The starting design was a 125-residue nanobody directed at a ketosteroid isomerase-like protein from Actinomycetes.

Target sequence: MTTSHDDPTQVVKALVAAFNGDDLAAIEGLYEPDSVLIPRAGMEPVSGPDRMAGFARLRELGLPMKAEVRHSYIVDGIALLVVDWSIQGTAPDGREMNLSGTGTDVFRRGADGTWRYLIDNPDGGA

Starting nanobody: DVQLVESGGGLVNPGGSLRLSCAASGRTDGLNAMGWFRQAPGKEREFVVAISGDEPSYDAVSLEGRFTISRDNAKNTVYLQINSLRPEDTAVYYCASTLGMTGSDYNDPQRYVYWGQGTLVTVSS

This is the structural model for those sequences.
């Protein structure tokens, strides 16, 4: 039996659920305090408030997020996940939108056994 | 919440040059790539060029390097320099922007969250 904190895949599922449920505080709790998010190759990494502002902006589109873990690699307390994600559909203003990518995300297991994002790299497969 | 306003369009002679501007206002702090698209009458919207960070994205091969994008971050403005204008460049030119965290296929209009209303460029024949 696997609990949610023993498997970094559950962190990805929790992110999707929190995003789709408009629970930004829950999203923030999925990240290490020293974590970064890389919006795109060549962009400055963001952390803390800038990351959360980014999620808030994406949530305003009103479209659901989906994510599928393609591969999961775990060595000790570090995990690397390859994740296919999308935010797509018809926006409230009628435009068709298709935001998608393949991320290469790194997670760290804390002393409490909980996995959290350390490096969120949503465009890592580009 | 974000407004993109294009300017600088107009009537020009073949072989001339034109500089388009796109000023971004509102909540610009989450924007990533800024790009230019164009739409000639009766045609689909066509990718022209985009800029993300310090590197421009690739333009369509048929544009032959005649279109150059630059950015002034202090003014939240991107510029499109159009040189050696031809009648087939006649189109409405649109500025658009992606959000951060949204991937990098910047030639795909479905990646762009915010769009301007367009500015008309007419090249006389």
């Amino acid at each position: 039996m696997t609990t949610s904190h023993d498997d970094p895949t559950q962190v990805v599922k929790a992110l999707v659920a929190a995003f789709n449920g408009d629970d930004l505080a829950a999203i923030e709790g999925l990240y290490e305090p020293d974590s970064v998010l890389i919006p795109r190759a060549g962009m400055e990494p963001v952390s803390g408030p800038d990351r959360m502002a980014g999620f808030a902006r994406l949530r305003e589109l009103g479209l659901p997020m989906k994510a599928e873990v393609r591969h999961s690699y775990i060595v000790d307390g570090i995990a690397l996940l390859v994740v296919d994600w999308s935010i797509q559909g018809t926006a409230p203003d009628g435009r068709e939108m298709n935001l998608s990518g393949t991320g290469t995300d790194v997670f760290r297991r804390g002393a409490d056994g909980t996995w959290r994002y350390l490096i969120d790299n949503p465009d890592g497969g580009a | 919440d974000v407004q993109l306003v294009e300017s600088g369009g107009g009537l020009v002679n073949p072989g001339g040059s034109l500089r388009l501007s796109c000023a971004a206002s509102g909540r610009t702090d989450g924007l990533n790539a800024m790009g230019w698209f164009r739409q000639a009458p009766g045609k689909e919207r066509e990718f022209v060029v985009a800029i993300s960070g310090d590197e421009p994205s690739y333009d369509a091969v048929s544009l032959e390097g005649r279109f150059t994008i630059s950015r002034d971050n202090a003014k939240n403005t991107v510029y499109l320099q159009i040189n050696s204008l031809r009648p087939e460049d006649t189109a409405v030119y649109y500025c658009a922007s992606t959000l951060g965290m949204t991937g990098s296929d910047y030639n795909d209009p479905q990646r762009y969250v915010y769009w301007g209303q367009g500015t008309l460029v007419t090249v006389s024949s």

Every structure and outcome here came from computation, and no affinity was measured. Residues are numbered sequentially along each chain, not by an antibody scheme.

CDR3 supplied most of the interface. Its Met101 lay against target Leu37, Pro39, Gly54, Phe55 and Leu58, while binder residues Gln110 to Val113 followed the target strand from Arg95 to Ser100. In CDR1, Arg27 and Asp29 met the target helix bearing Arg57 and Glu60, and Ser52 of CDR2 hydrogen-bonded to Arg40 in a target loop. Each round mutated the baseline, meaning the best design so far, and was compared with it.

## Round 1: position 103

The first mutation put arginine in place of Gly103, a CDR3 residue that grazed target Trp85, Ser100 and Asp123. The variant was predicted to bind far more weakly and was dropped. It could not be placed reliably on the target, so there were no contacts to explain the loss.

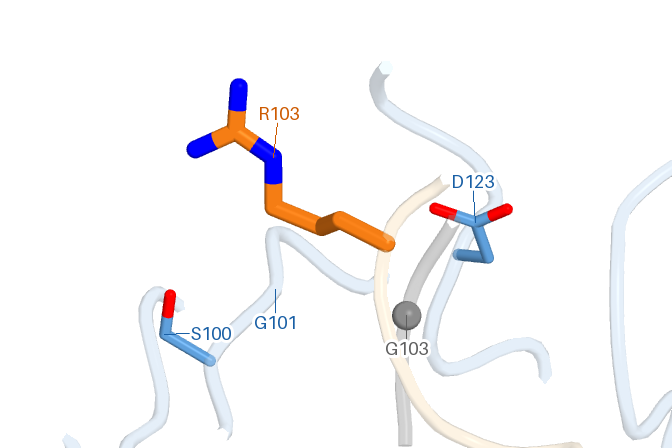
Arginine (orange) in place of Gly103 (gray), with target Ser100, Gly101 and Asp123 in blue. These views use one predicted model apiece and draw its polar contacts as dashes; a bond that most other predictions lack is treated as absent in the text.

## Round 2: position 32

Aspartate went in place of Asn32 in CDR1, which had only brushed target Arg40 and Met43. This design was predicted to bind more tightly and became the baseline. Asp32 formed a salt bridge with target Arg40, and binder Val113 gained contact with target Leu61. Giving the positive loop residue a negative partner probably accounted for the gain.

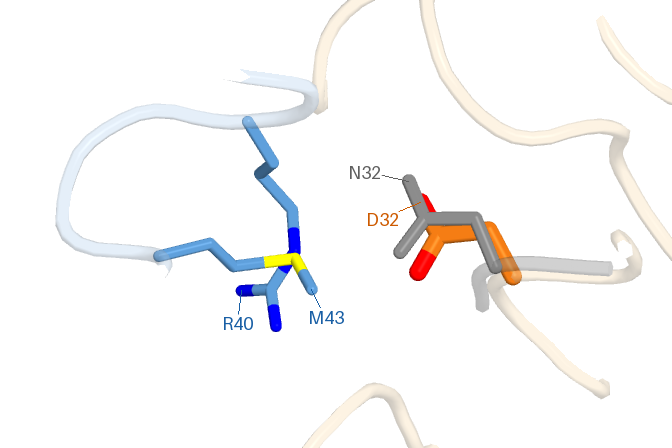
Aspartate in place of Asn32, beside target Arg40 and Met43.

## Round 3: positions 32 and 104

This round combined glutamate in place of Asp32, the partner of target Arg40, with aspartate in place of Ser104, a CDR3 residue that touched Arg40 and hydrogen-bonded to target Asp123. The pair was predicted to bind more weakly and was not kept. Glu32 preserved the salt bridge, but Asp104 lost the hydrogen bond and only skimmed target Arg40 and Ala126. Repulsion from Asp123 was a plausible cause, although the two mutations were not separated.

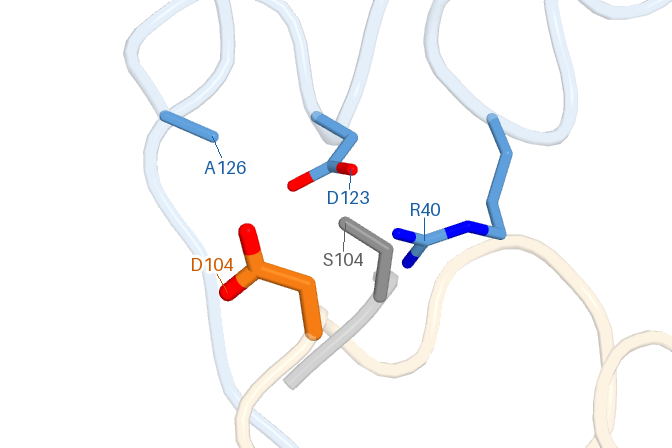
Aspartate in place of Ser104, with target Arg40, Asp123 and Ala126.

## Round 4: positions 27 and 32

Histidine in place of Arg27 accompanied glutamate in place of Asp32. Arg27 had rested against target Arg57 despite their like charges, made a backbone hydrogen bond to it, and formed a salt bridge with target Glu60. Predicted binding was much weaker, so the baseline stood.

Glu32 still paired with target Arg40, but His27 kept only a glancing contact with Arg57. Binder Tyr112 and Val113 also lost contacts. Histidine, shorter and mostly neutral, probably could not reproduce arginine's hold on the helix, though Glu32 may have contributed.

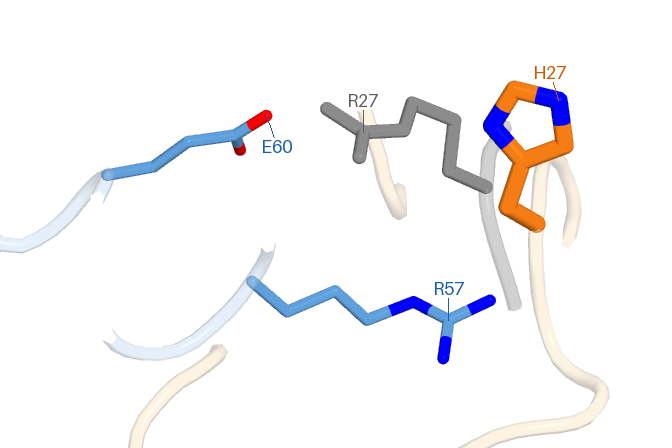
Histidine in place of Arg27, with target Arg57 and Glu60.

## Round 5: positions 32 and 58

Tyrosine went in place of Asp32, and glycine in place of Tyr58 in CDR2. Both old residues had engaged target Arg40, by a salt bridge and a hydrogen bond respectively. The result was predicted to bind far more weakly and was discarded. Tyr32 merely leaned on Arg40, Gly58 made no lasting contact, and several CDR3 contacts shifted. Stripping two polar partners from one arginine was the likely cost.

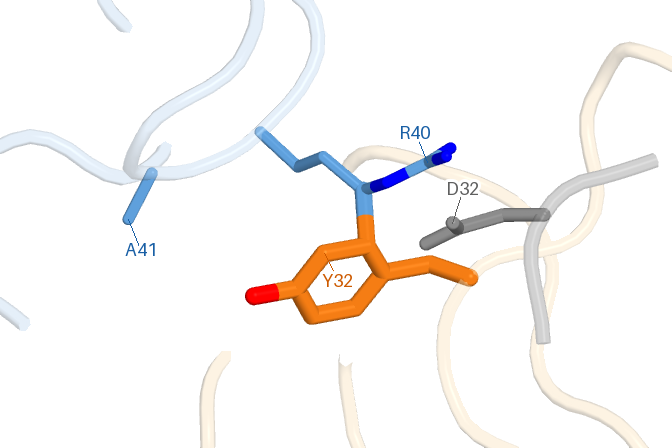
Tyrosine in place of Asp32, near target Arg40 and Ala41.

## Round 6: positions 111 and 114

CDR3 received lysine in place of Arg111, which had hydrogen-bonded to the backbone of target Ser100, and histidine in place of Tyr114, which had hydrogen-bonded to target Arg57. Binding was predicted to weaken, and neither was retained. Lys111 kept the backbone bond and added another to Ser100, whereas His114 hardly reached Arg57. That suggested the shorter ring was at fault, without isolating it.

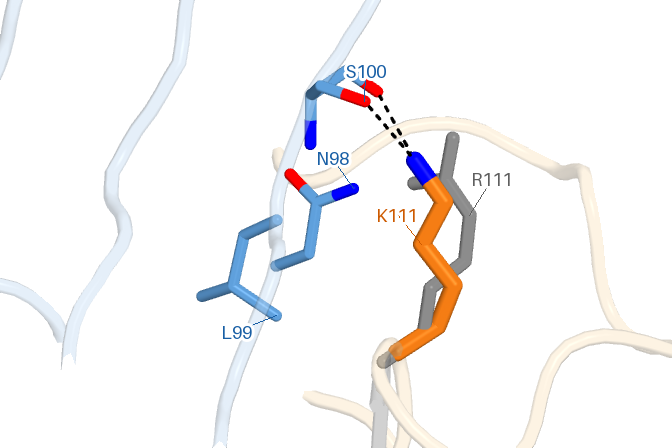
Lysine in place of Arg111, alongside target Asn98, Leu99 and Ser100.

## Round 7: positions 27 and 111

Histidine in place of Arg27 was now paired with tyrosine in place of Arg111. The first arginine had held target Arg57 and Glu60, and the second the backbone of target Ser100. Predicted to bind much more weakly, the variant was set aside. No dependable binding arrangement emerged, perhaps because contacts with the helix and the strand were disturbed together.

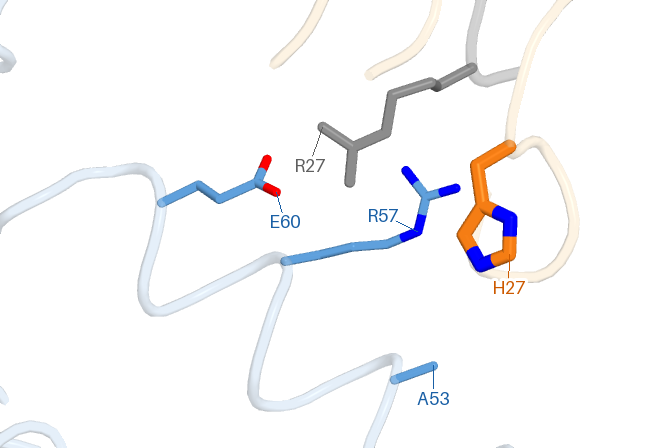
Histidine in place of Arg27, with target Ala53, Arg57 and Glu60.

## Round 8: position 56

Arginine was tried in place of Pro56, a CDR2 residue with no consistent target contact. The variant was predicted to bind about as tightly as the baseline, which stayed. Arg56 was no more engaged than the proline, which probably explained the tie. Binder Asp54 gained a salt bridge with target Arg40, without evident benefit.

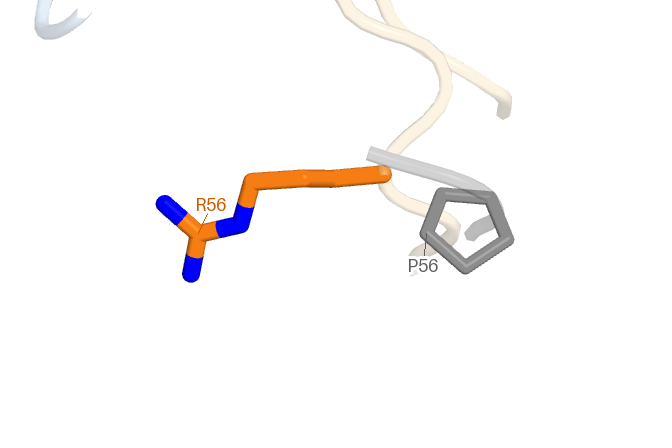
Arginine in place of Pro56, with the old binder overlaid on the new pose and no target residue near enough to draw.

## Round 9: position 103

Arginine in place of Gly103 returned, this time with Asp32 present. The glycine had lightly touched target Trp85 and Asp123. The design was predicted to bind more weakly and was dropped. Arg103 made a backbone-to-backbone hydrogen bond with target Ser100 and lay against target Gly101 and Asp123, added contacts that did not explain the decline.

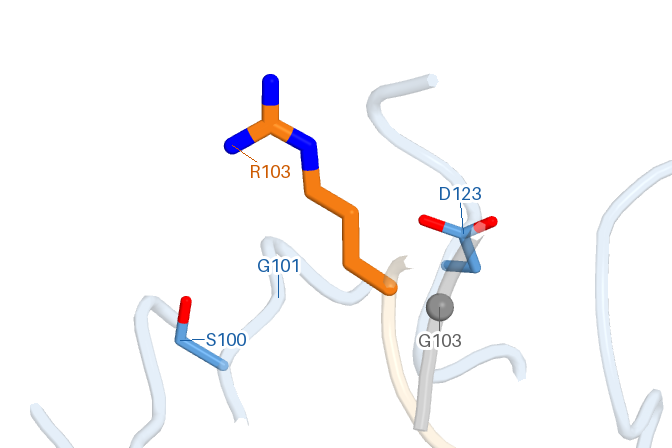
Arginine in place of Gly103, beside target Ser100, Gly101 and Asp123.

## Round 10: position 102

Valine went in place of Thr102 in CDR3, which had rested on target Leu99. Predicted binding was essentially unchanged, and threonine stayed. Valine touched target Leu58 and Trp85 as well as Leu99. The two side chains are similar in size and branching, so this hydrophobic spot may have accepted either.

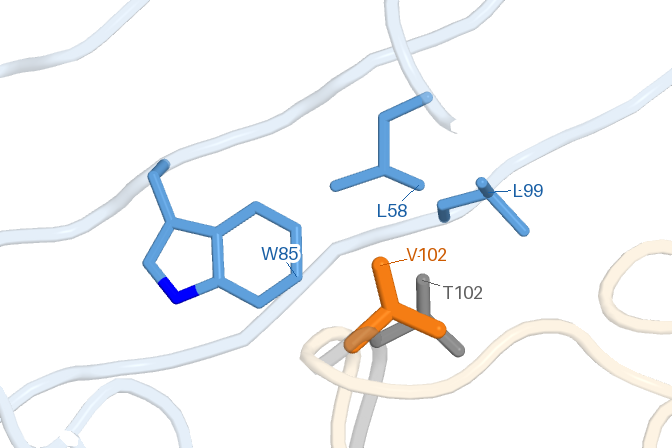
Valine in place of binder Thr102, among target Leu58, Trp85 and Leu99.

## Round 11: positions 27 and 114

The mutations were tyrosine in place of Arg27 and aspartate in place of Tyr114. Both old residues had contacted target Arg57, with Arg27 also bridging to target Glu60. The combination was predicted to bind far more weakly and went no further.

Tyr27 lay on target Ala53 and Arg57, and Asp114 formed a salt bridge with Arg57. However, the Glu60 bridge vanished, and binder Val113 came away from target Leu61 and Met97. These losses echoed round 4 and probably outweighed the new charge pair.

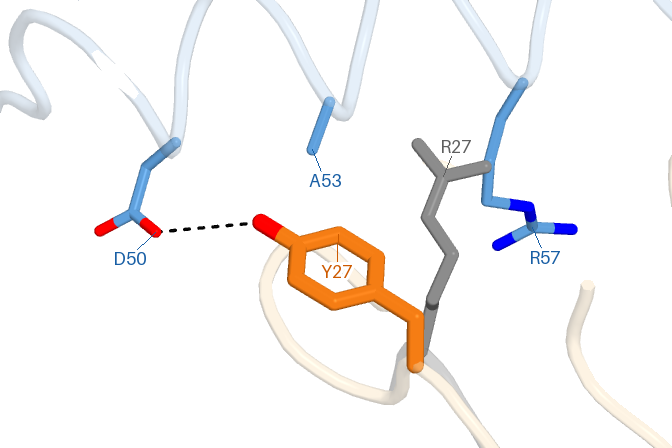
Tyrosine in place of Arg27, with the old binder overlaid on the new pose beside target Asp50, Ala53 and Arg57.

## Round 12: positions 100 and 103

CDR3 took leucine in place of Gly100 and arginine in place of Gly103. The glycines had made only faint contacts, the first with target Leu58 and the second with target Trp85 and Asp123. The variant was predicted to bind more tightly, and both mutations entered the baseline.

Leu100 settled on target Pro39 and Met43, and Arg103 on target Ser100 and Gly101. Binder Thr102 gained contact with target Trp85, while binder Arg111 lost its bond to the Ser100 backbone. Arg103 alone had hurt this same baseline, so Leu100 made the difference, probably by covering nonpolar loop surface. Whether Arg103 helped in its company remained unknown.

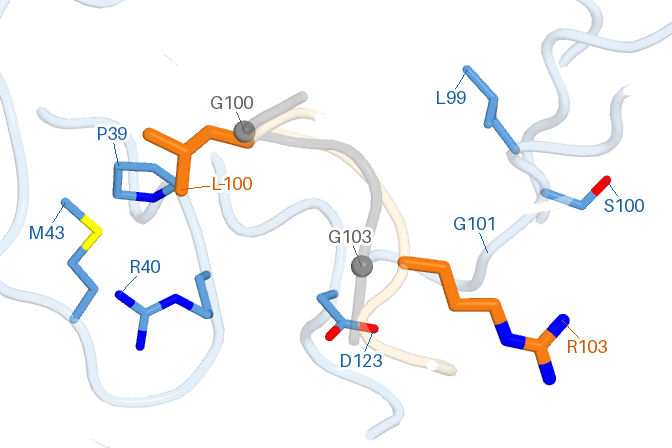
Leucine in place of Gly100 and arginine in place of Gly103, with target Pro39, Arg40, Met43, Ser100, Gly101 and Asp123.

## Round 13: positions 30 and 104

Tryptophan went in place of Gly30, a CDR1 residue without stable target contact, and proline in place of Ser104, which had hydrogen-bonded to target Asp123 through both backbone and side chain. Tighter binding was predicted, and both were carried forward.

Trp30 spread across target Leu37, Pro39, Val46, Ala53, Gly54 and Arg57. Pro104 only grazed Asp123, but binder Arg103 now lay against that residue and hydrogen-bonded to target Thr102. Binder Arg27 and Asp29 lost their backbone bonds to Arg57. Burying a broad, largely nonpolar patch probably repaid those losses, though proline may also have helped by stiffening CDR3.

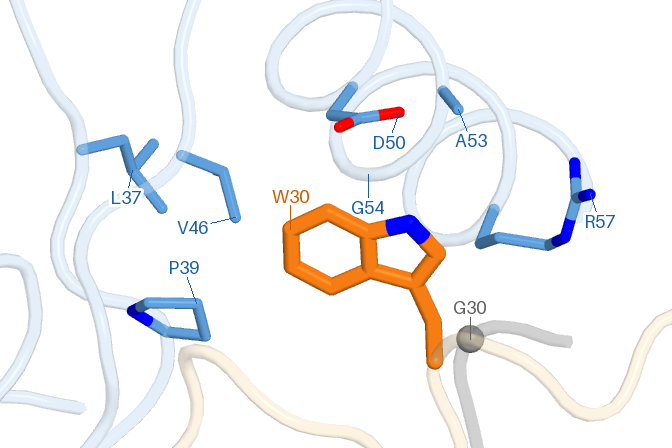
Tryptophan in place of Gly30, with target Leu37, Pro39, Val46, Ala53, Gly54 and Arg57.

## Round 14: position 30

Leucine was tested in place of Trp30, the residue spanning that patch. It was predicted to bind more weakly, so tryptophan remained. Leu30 reached target Ala53 and Arg57 but not Leu37, Pro39, Val46 or Gly54. This single mutation suggested that the site needed the breadth of the indole ring as well as hydrophobicity.

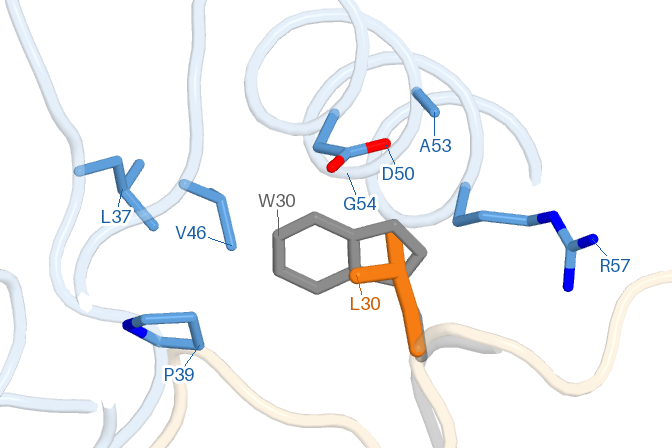
Leucine in place of Trp30, with target Leu37, Pro39, Val46, Ala53, Gly54 and Arg57.

## Round 15: position 100

Arginine went in place of Leu100, which had nestled against target Pro39, Arg40 and Met43. The prediction was for much weaker binding, and leucine was kept. Arg100 still touched Pro39 and Met43, but binder Trp30 lost target Leu37 and binder Met101 lost target Phe55. New hydrogen bonds elsewhere did not compensate. A positive charge on nonpolar surface beside Arg40 probably unsettled the surrounding packing.

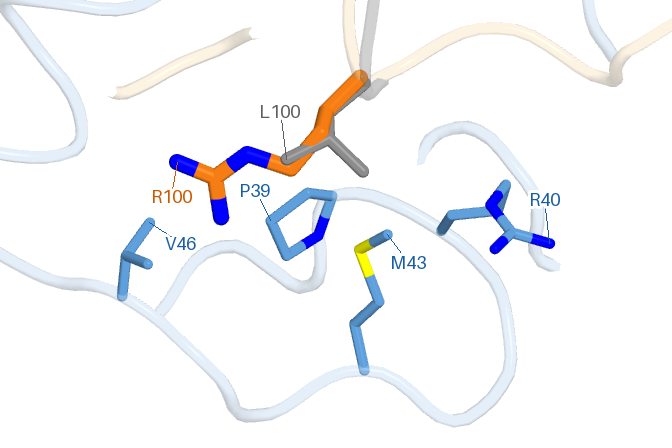
Arginine in place of Leu100, with target Pro39, Arg40, Met43 and Val46.

## The resulting design

The best design came from round 13 and was predicted to bind far more tightly than the start, with a confidently modelled interface. Its new residues were Trp30, Asp32, Leu100, Arg103 and Pro104.

Final nanobody: DVQLVESGGGLVNPGGSLRLSCAASGRTDWLDAMGWFRQAPGKEREFVVAISGDEPSYDAVSLEGRFTISRDNAKNTVYLQINSLRPEDTAVYYCASTLLMTRPDYNDPQRYVYWGQGTLVTVSS

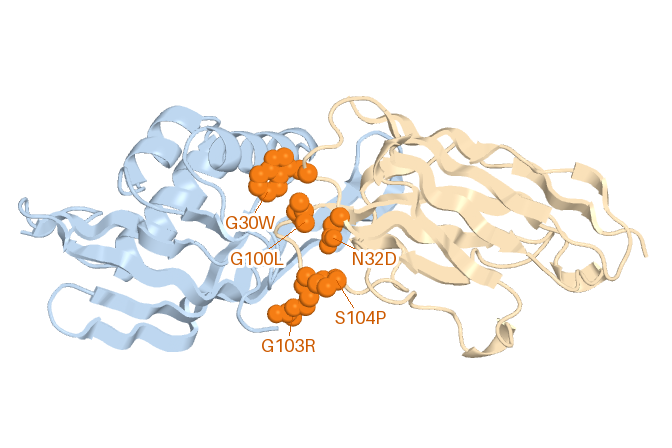
The whole final complex, with the target pale blue, the binder pale orange and the side chains changed from the start as orange spheres.

The predictions favored a hydrophobic center: a broad aromatic at binder position 30, a nonpolar side chain at 100 against target Pro39 and Met43, and the unvaried Met101 on target Leu37, Phe55 and Leu58. Around it they favored matched charges, with binder Asp32 facing target Arg40 and binder Arg27 reaching target Glu60, although Arg27 was only ever changed alongside another residue. Binder Gln110 to Val113 held the target strand through packing and backbone hydrogen bonds.

Valine at binder position 102 and arginine at 56 made little difference, and Arg103 and Pro104 were favored only in combinations. The predictions argued against arginine at 100, the smaller leucine at 30, and arginine at 103 without Leu100. Less directly, they disfavored an acid at 104 near target Asp123 and the removal of polar partners from target Arg40 or Glu60.